# A nanobody against the helical face of barstar

How can a binder cover hydrophobic side chains while satisfying the charged ones right beside them? That is the problem at this site on barstar, the barnase inhibitor, here from Actinomycetes. Its helices place leucine, phenylalanine and cysteine among glutamates and arginines, whose charges are costly to shield from water without a polar partner.

Target sequence: MPQAEECFALELVERFPPLGKNIDFYYDGPEDFLAHVFFGIEVTREVVAAYVADIGGVSIGGGLDWRGVLGFLNRCLQSGGAAVRTVIGTSFLFQLPTPGHEGYGIVEELDDELARLFESARPNG

Starting nanobody: DVQLVESGGGLVQAGGSLRLSCAASGFTFSEYSMYWGRQAPGKGREWVSFISFKGTYKAYASSVKGRFTISRDNAKNTLYLQMNNLKPEDTALYYCAKGGPASFGLVDSWGQGTQVTVSS

Folding the sequences together gives this model.
């Protein structure tokens, strides 16, 4: 089977096209997808940027549906395998802003499964 | 009930081409990523190709890249595999597979398969 994390990333970016604009950059060779880098850097940064723009009343181009992304990731935790859970926890959630930094409020927007995993990944917030 | 019915297999000479089809029913085809896999005699199952639910993104095993093309027609609930420049090592039972919701890289359901035999 293909790498679960790669399939996950490809399905994510098809559902949310702005996340896919740079995906080819995260390949180190034709079948070596850098999943943790993609989720920790590209996905987290784009989602947080869209959140900050939305709550500040300033749109950033591309129109990423950050709330939709969070909802999709939450559903993936309900039924996804260990590889999906690890990527969401150790890369996406772990890289969310820290307390006192711009965009930290997104932590309040995490649904039940994401919130539980966030508390596990970052017990001090 | 999920049903996946493969067709298009057969006997072909090395260097030849075949096009496999997979007719899907019992689920909303356009909402699920799909896979082709194969199983050669005496070997475990091997993935061949992946296609995302809208068809925008495709991935291939290195052994078939450049020779095989996956595609889908969501209006006809059909998955395809165009196989060109076939080699004897491509001889296998080919099956399509449905991913589960959020089960990326994991097969939820698969068909019974269609035999492809490539002669020297």
């Amino acid at each position: 089977m293909p790498q679960a994390e790669e399939c996950f990333a490809l399905e994510l970016v098809e559902r949310f096209p702005p996340l896919g604009k740079n995906i080819d950059f995260y390949y180190d060779g034709p079948e070596d997808f850098l999943a943790h880098v993609f989720f920790g850097i590209e996905v987290t940064r784009e989602v947080v940027a869209a959140y900050v723009a939305d709550i500040g009343g300033v749109s950033i181009g591309g129109g990423l549906d950050w709330r939709g992304v969070l909802g999709f990731l939450n559903r993936c935790l309900q039924s996804g395998g260990a590889a999906v859970r690890t990527v969401i926890g150790t890369s996406f959630l772990f890289q969310l802003p820290t307390p006192g930094h711009e965009g930290y409020g997104i932590v309040e927007e995490l649904d039940d499964e994401l919130a539980r995993l966030f508390e596990s990944a970052r017990p001090n917030g | 009930d999920v049903q996946l019915v493969e067709s298009g297999g057969g006997l072909v000479q090395a260097g030849g081409s075949l096009r496999l089809s997979c007719a899907a029913s019992g689920f909303t085809f356009s909402e699920y990523s799909m896979y082709w896999g194969r199983q050669a005699p005496g070997k475990g199952r091997e993935w061949v190709s992946f296609i995302s639910f809208k068809g925008t993104y495709k991935a291939y095993a290195s052994s078939v890249k450049g020779r095989f093309t996956i595609s889908r027609d969501n209006a006809k609930n059909t998955l395809y595999l165009q196989m060109n420049n076939l080699k004897p090592e491509d001889t296998a039972l080919y099956y399509c597979a449905k991913g589960g919701p959020a089960s990326f890289g994991l097969v939820d359901s698969w068909g019974q398969g269609t035999q492809v035999t490539v002669s020297s």

Nothing here is measured: the structures and all effects on binding are a model's predictions. Numbering runs sequentially along each chain and follows no antibody scheme. Each variant is compared with the baseline, the best design so far.

## CDR3 and the hydrophobic patch

Q: The binder's F104, in CDR3, lies against target C7, F8, E11, F72, C76 and V84. What is your best estimate: does F104P strengthen, weaken or preserve binding?

A: It strengthens it, by the model's estimate, and this variant becomes the baseline. Proline keeps only F8 and C76. Elsewhere, binder K65 gains a hydrogen bond to the backbone of target P30, and binder A102 meets target R75. Proline may stiffen the loop in a useful shape, outweighing the lost contact.

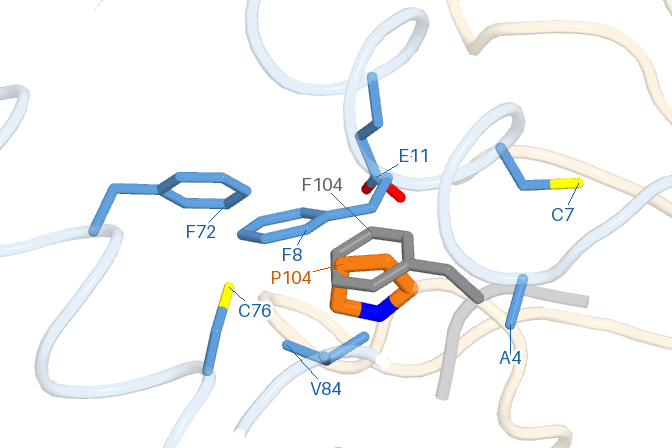
F104P near target C7, F8, F72 and C76, with the old side chain gray, the new one orange and target residues blue. Throughout, dashed lines are the polar contacts of just the one model drawn; the discussion ignores those that don't recur across predictions.

## CDR1 beside target E11

Q: In this baseline, the binder's S33 rests against target E11. Is binding lost with S33K?

A: Yes, predicted binding declines sharply. The model finds no reliable placement for the binder. Lysine complements glutamate in charge, but it may be too long for the space serine occupies.

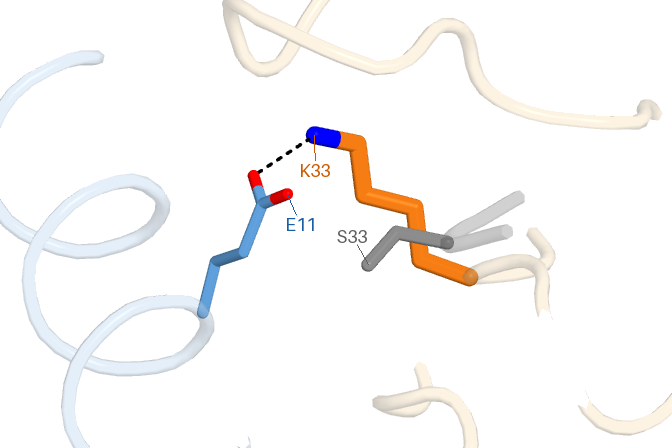
S33K beside target E11.

Q: May I ask whether S33H, replacing the same serine next to target E11, is bad news for binding?

A: Yes, the prediction is very bad news, and the bound arrangement is again uncertain. Two larger, chemically different replacements both fare poorly, which suggests limited room.

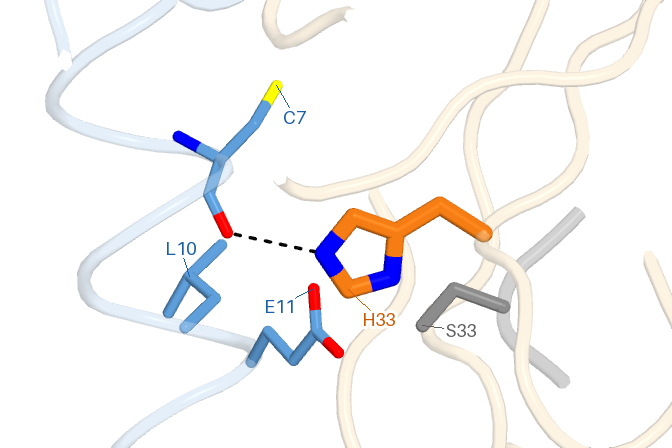
S33H with target C7, L10 and E11.

## CDR2 around target E14

Q: The binder's F53 touches target E14 and R15, and its backbone hydrogen-bonds to E14. Assess whether F53L damages binding.

A: It does; predicted binding suffers. Leucine retains those contacts and adds target E11, while binder L106 reaches target G81. The contacts do not explain the decline.

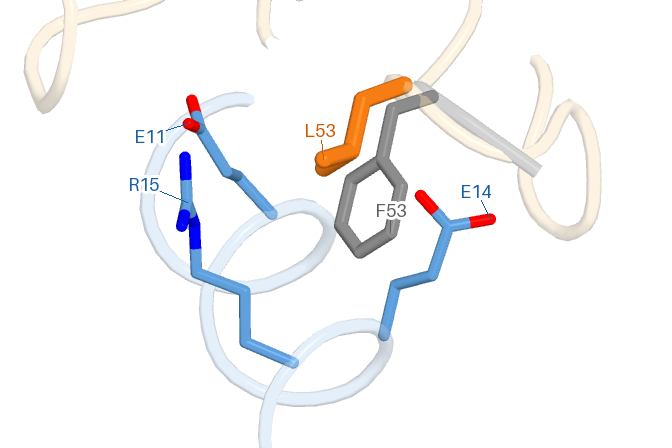
F53L with target E11, E14 and R15.

Q: The binder's Y57 covers target L10, V13 and E14. Describe the change in predicted affinity resulting from Y57N.

A: Predicted affinity falls steeply, and no trustworthy complex emerges. A short, polar asparagine probably cannot cover this largely hydrophobic stretch of helix as a ring does.

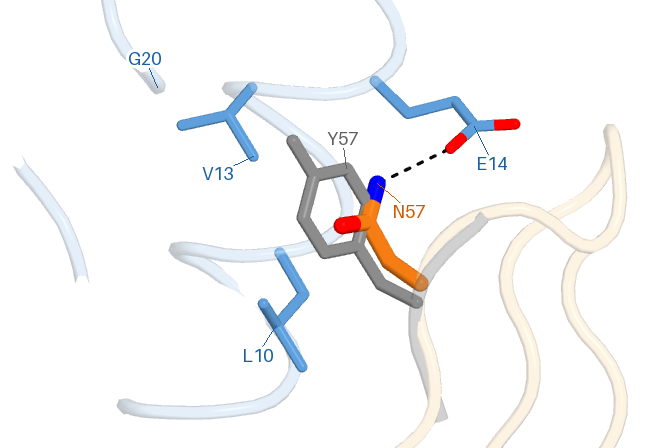
Y57N with target L10, V13 and E14.

Q: The binder's K54 leans on target E14 and hydrogen-bonds to it through the backbone. Would you estimate that K54P strengthens, weakens or preserves binding?

A: It weakens it greatly, by the computed estimate, leaving the binder's position in doubt. Proline has no backbone NH to offer a carboxylate, and its ring may also distort the turn.

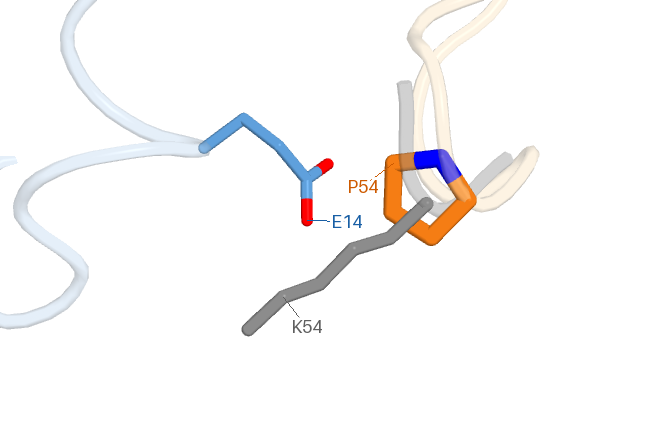
K54P beside target E14.

Q: Y57I puts isoleucine where the binder's tyrosine meets target L10, V13 and E14. Is binding lost?

A: Yes, modelled binding declines severely, with no dependable structure to inspect. Taken with Y57N, this suggests that hydrophobicity alone is insufficient and that tyrosine's reach or flat shape matters.

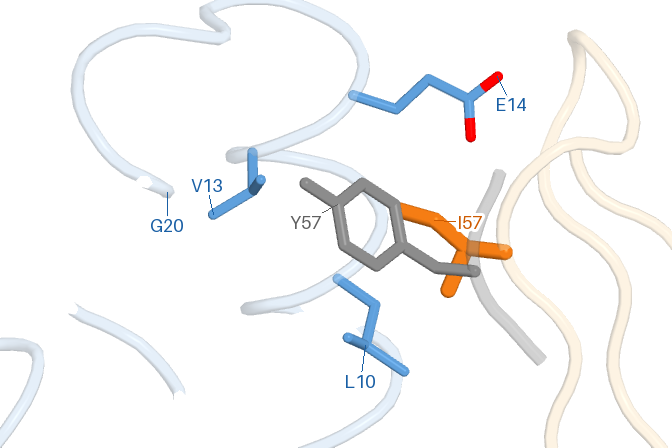
Y57I with target L10, V13 and E14.

Q: Consider again the binder's F53, against target E14 and R15. Is F53H bad news for binding?

A: No, the prediction is neither good nor bad, so the baseline keeps phenylalanine. Histidine hydrogen-bonds to target E11 and E14 through both side chain and backbone. Binder A102 trades its backbone hydrogen bond to target S79 for one to C76. The added bonds may only repay the cost of taking polar groups out of water.

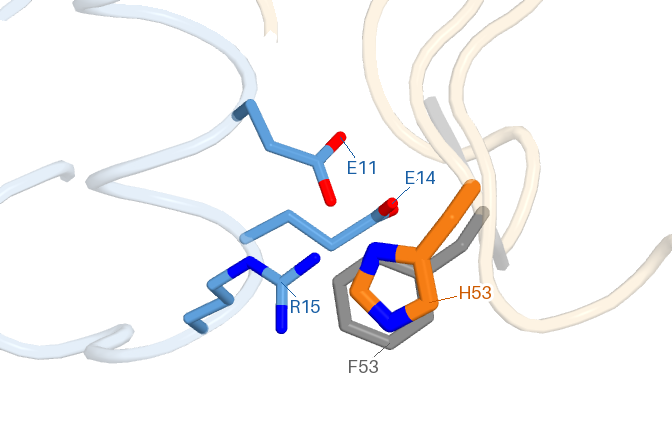
F53H with target E11, E14 and R15.

## CDR3 near target R75

Q: The binder's A102 touches target R75, and its backbone hydrogen-bonds to target S79. Assess whether A102D damages binding.

A: It doesn't; predicted binding improves greatly, and the mutation joins the baseline. Aspartate forms a salt bridge with R75, and binder S103 settles against S79. Pairing charges likely accounts for the gain, which comes even though binder F53 loses its backbone bond to target E14 and binder T56 its packing there.

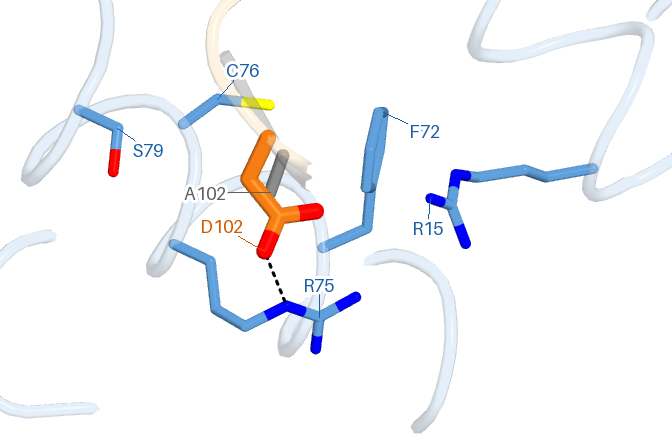
A102D with target R15, R75 and S79.

## CDR2 along the target helix

Q: The binder's S52 touches target E14 and hydrogen-bonds to it. How does predicted affinity change with S52T?

A: Predicted affinity rises, and S52T is carried forward. Threonine keeps the hydrogen bond and also contacts target L10 and E11. Binder F53 and T56 recover their lost E14 contacts, and binder P104 reaches target C7. The extra methyl group plausibly fills a small gap while the hydroxyl keeps its role.

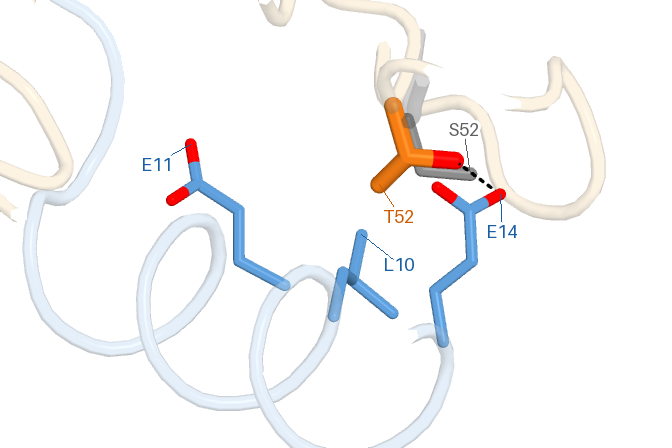
S52T with target L10, E11 and E14.

Q: The binder's F50 sits on target C7 and L10. By your estimate, does F50K strengthen, weaken or preserve binding?

A: It weakens it markedly, the model estimates. Lysine forms a salt bridge with target E11 but leaves L10, and binder D102 loses a salt bridge that it makes to target R15 in the baseline. The new charge pair apparently cannot make up for the lost hydrophobic cover and the shifts elsewhere.

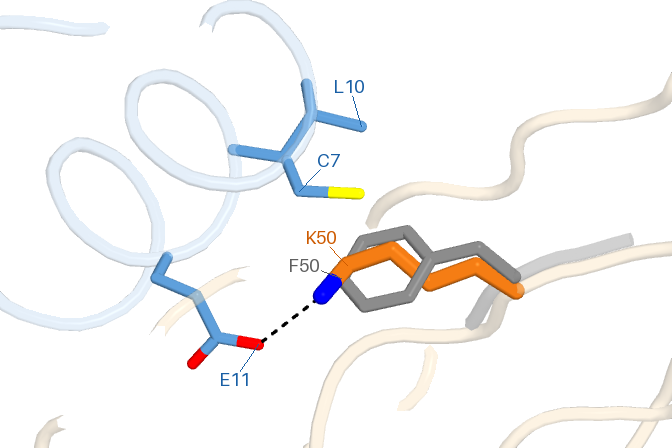
F50K with target C7, L10 and E11.

Q: The backbone of the binder's G55 hydrogen-bonds to target E14. Is binding lost with G55R?

A: Yes, predicted binding declines heavily. Arginine only grazes E14 despite its opposite charge. The backbone bond disappears, as does the salt bridge from binder D102 to target R15. This turn may need a conformation that only glycine adopts easily.

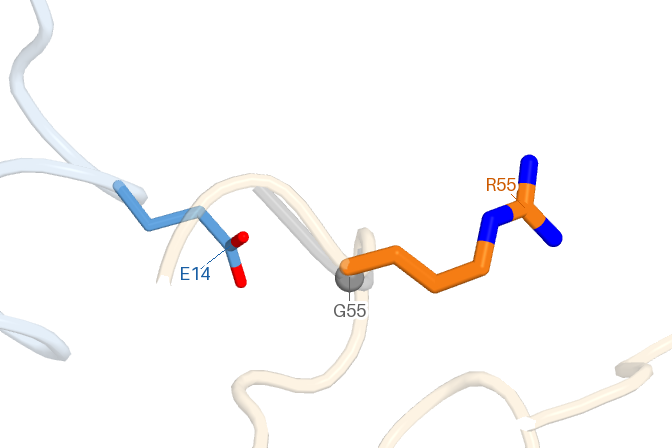
G55R beside target E14.

Q: F53I replaces the binder's ring over target E14 and R15 with a branched chain. Would that be bad news for binding?

A: No, it is neither good nor bad in the model, and the baseline stands. Isoleucine gives up the packing but keeps the backbone hydrogen bond to E14. The ring therefore seems dispensable, although leucine's poorer result remains unexplained.

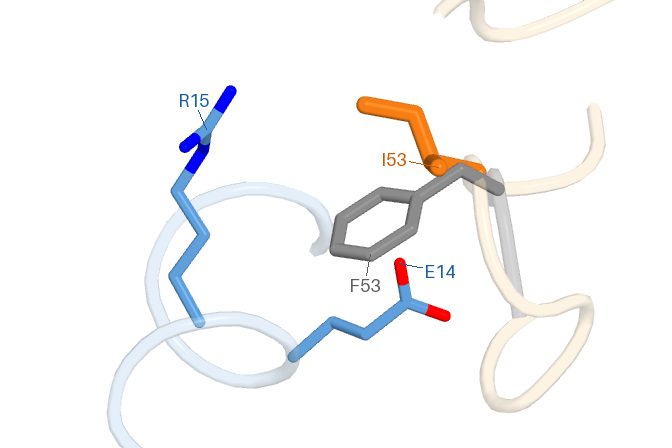
F53I with target E14 and R15.

Q: G55E places an acid at the binder glycine whose backbone bonds to target E14. Assess whether it damages binding.

A: It does; computed binding suffers badly. The hydrogen bond is lost, contact with E14 is marginal, and binder Y35 leaves target P2. Repulsion could contribute, but since both charges do poorly here, losing glycine is the likelier shared cause.

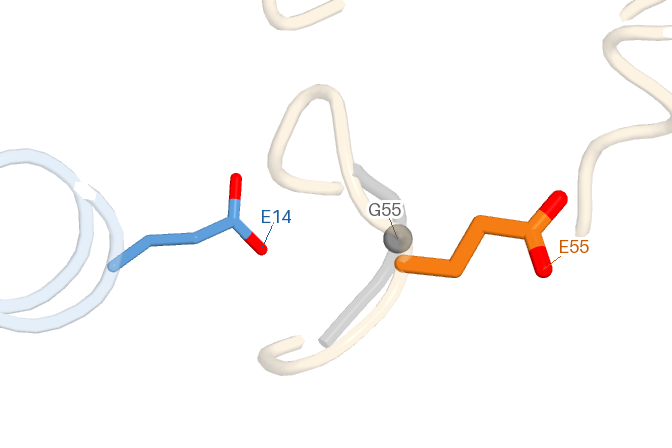
G55E beside target E14.

## The three loops around target E11

Q: The binder's P104 now contacts target C7, F8, E11 and C76. Describe the change in predicted affinity with P104W.

A: Predicted affinity falls a long way. Tryptophan exchanges C76 for target V84. Binder S103 and L106 lose contact with target S79 and G80, respectively, and binder G55 loses its bond to target E14. Proline outranks both aromatics tried here, suggesting that loop shape matters more than bulk.

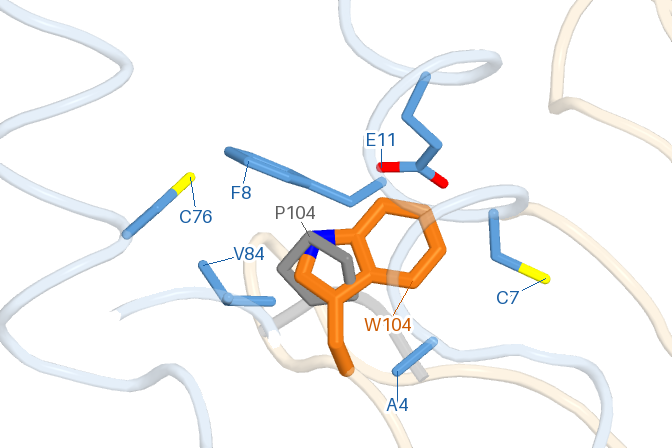
P104W with target C7, F8, E11, C76 and V84.

Q: The binder's T52 nestles among target L10, E11 and E14, hydrogen-bonding to E14. Do you expect T52H to strengthen, weaken or preserve binding?

A: It weakens it drastically, by this prediction, and the model cannot place the binder with confidence. A space that accepts serine and threonine is probably too tight for a ring.

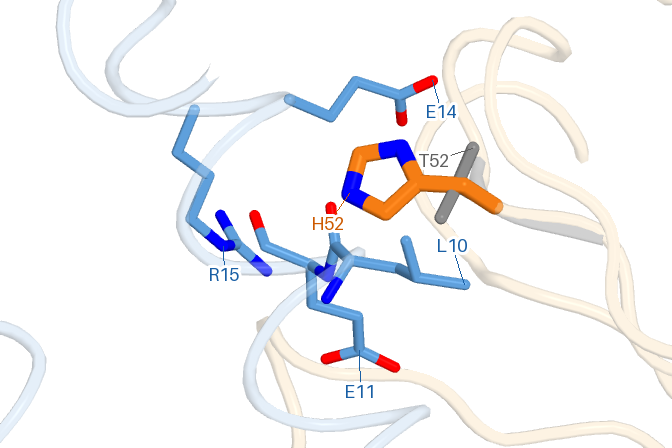
T52H laid onto the baseline's pose, with target L10, E11, E14 and R15.

Q: The binder's P101, in CDR3, just brushes target S79. Is binding lost with P101N?

A: No, predicted binding is preserved, and the baseline retains proline. Asparagine is similarly peripheral, though binder Y35 loses contact with target P2. This side chain probably contributes little to the interface.

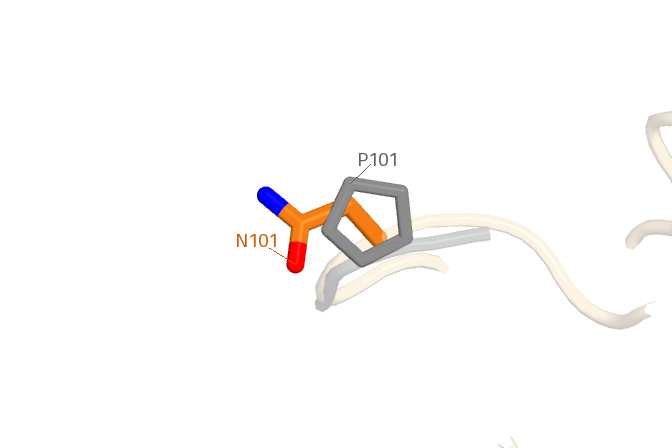
P101N, with no target residue near enough to be drawn.

Q: In the current baseline, the binder's S33 hydrogen-bonds to target E11. May I ask whether S33H is bad news in this setting?

A: Yes, it is bad news for predicted binding. Histidine both hydrogen-bonds to E11 and presses against it, but binder T52, T56 and P104 lose packing against target E11, E14 and C7, respectively. That pattern fits the idea that a larger residue crowds this position.

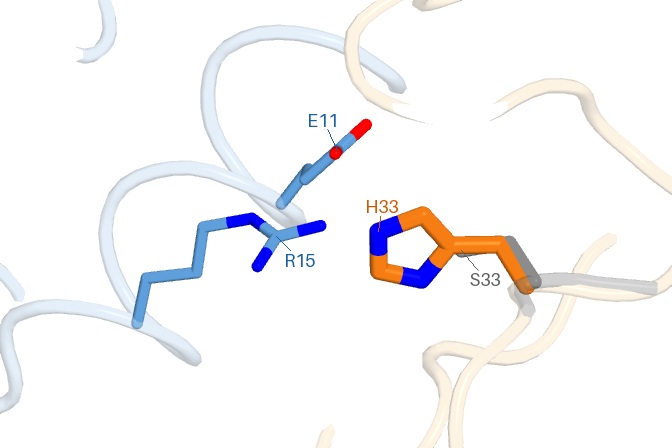
S33H with target E11 and R15.

## The whole interface

The best design carries S52T, A102D and F104P. It is predicted to bind far better than the start, and its interface is modelled with confidence.

Final nanobody: DVQLVESGGGLVQAGGSLRLSCAASGFTFSEYSMYWGRQAPGKGREWVSFITFKGTYKAYASSVKGRFTISRDNAKNTLYLQMNNLKPEDTALYYCAKGGPDSPGLVDSWGQGTQVTVSS

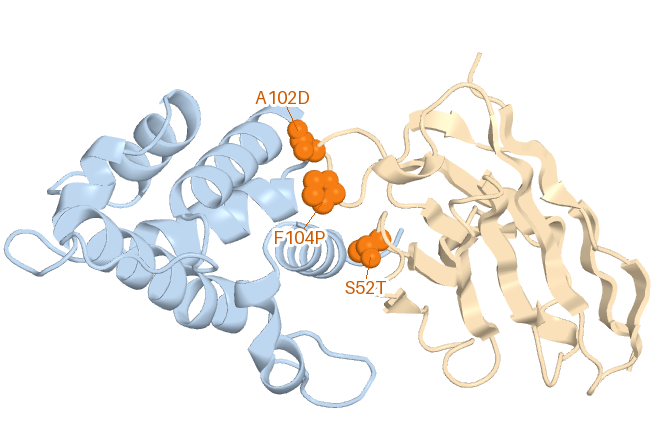
The final complex, with the target pale blue, the binder pale orange and the side chains changed by S52T, A102D and F104P as orange spheres.

The predictions favor a CDR2 turn that surrounds target E14 with hydrogen bonds, from the backbone of binder residues 53 to 56 and the hydroxyls of T52 and T56. Threonine does best among the residues tried at 52, and glycine at 55. On either side, the binder's aromatic F50 and Y57 cover target C7, L10 and V13. In CDR3, the model prefers an aspartate at 102, which pairs with target R15 and R75, and a compact proline at 104, against target C7, F8 and C76. In CDR1, a small serine at 33 suits target E11.

There is some latitude at binder position 101, which accepts asparagine, and at 53, which accepts histidine or isoleucine but does worse with leucine. The predictions argue against bulky residues at 33, 52 and 104, proline at 54, replacing the glycine at 55, and giving up the rings at 50 and 57. They also caution against adding a positive charge merely because a target glutamate is nearby: the side chain apparently has to suit the available space and the backbone as well.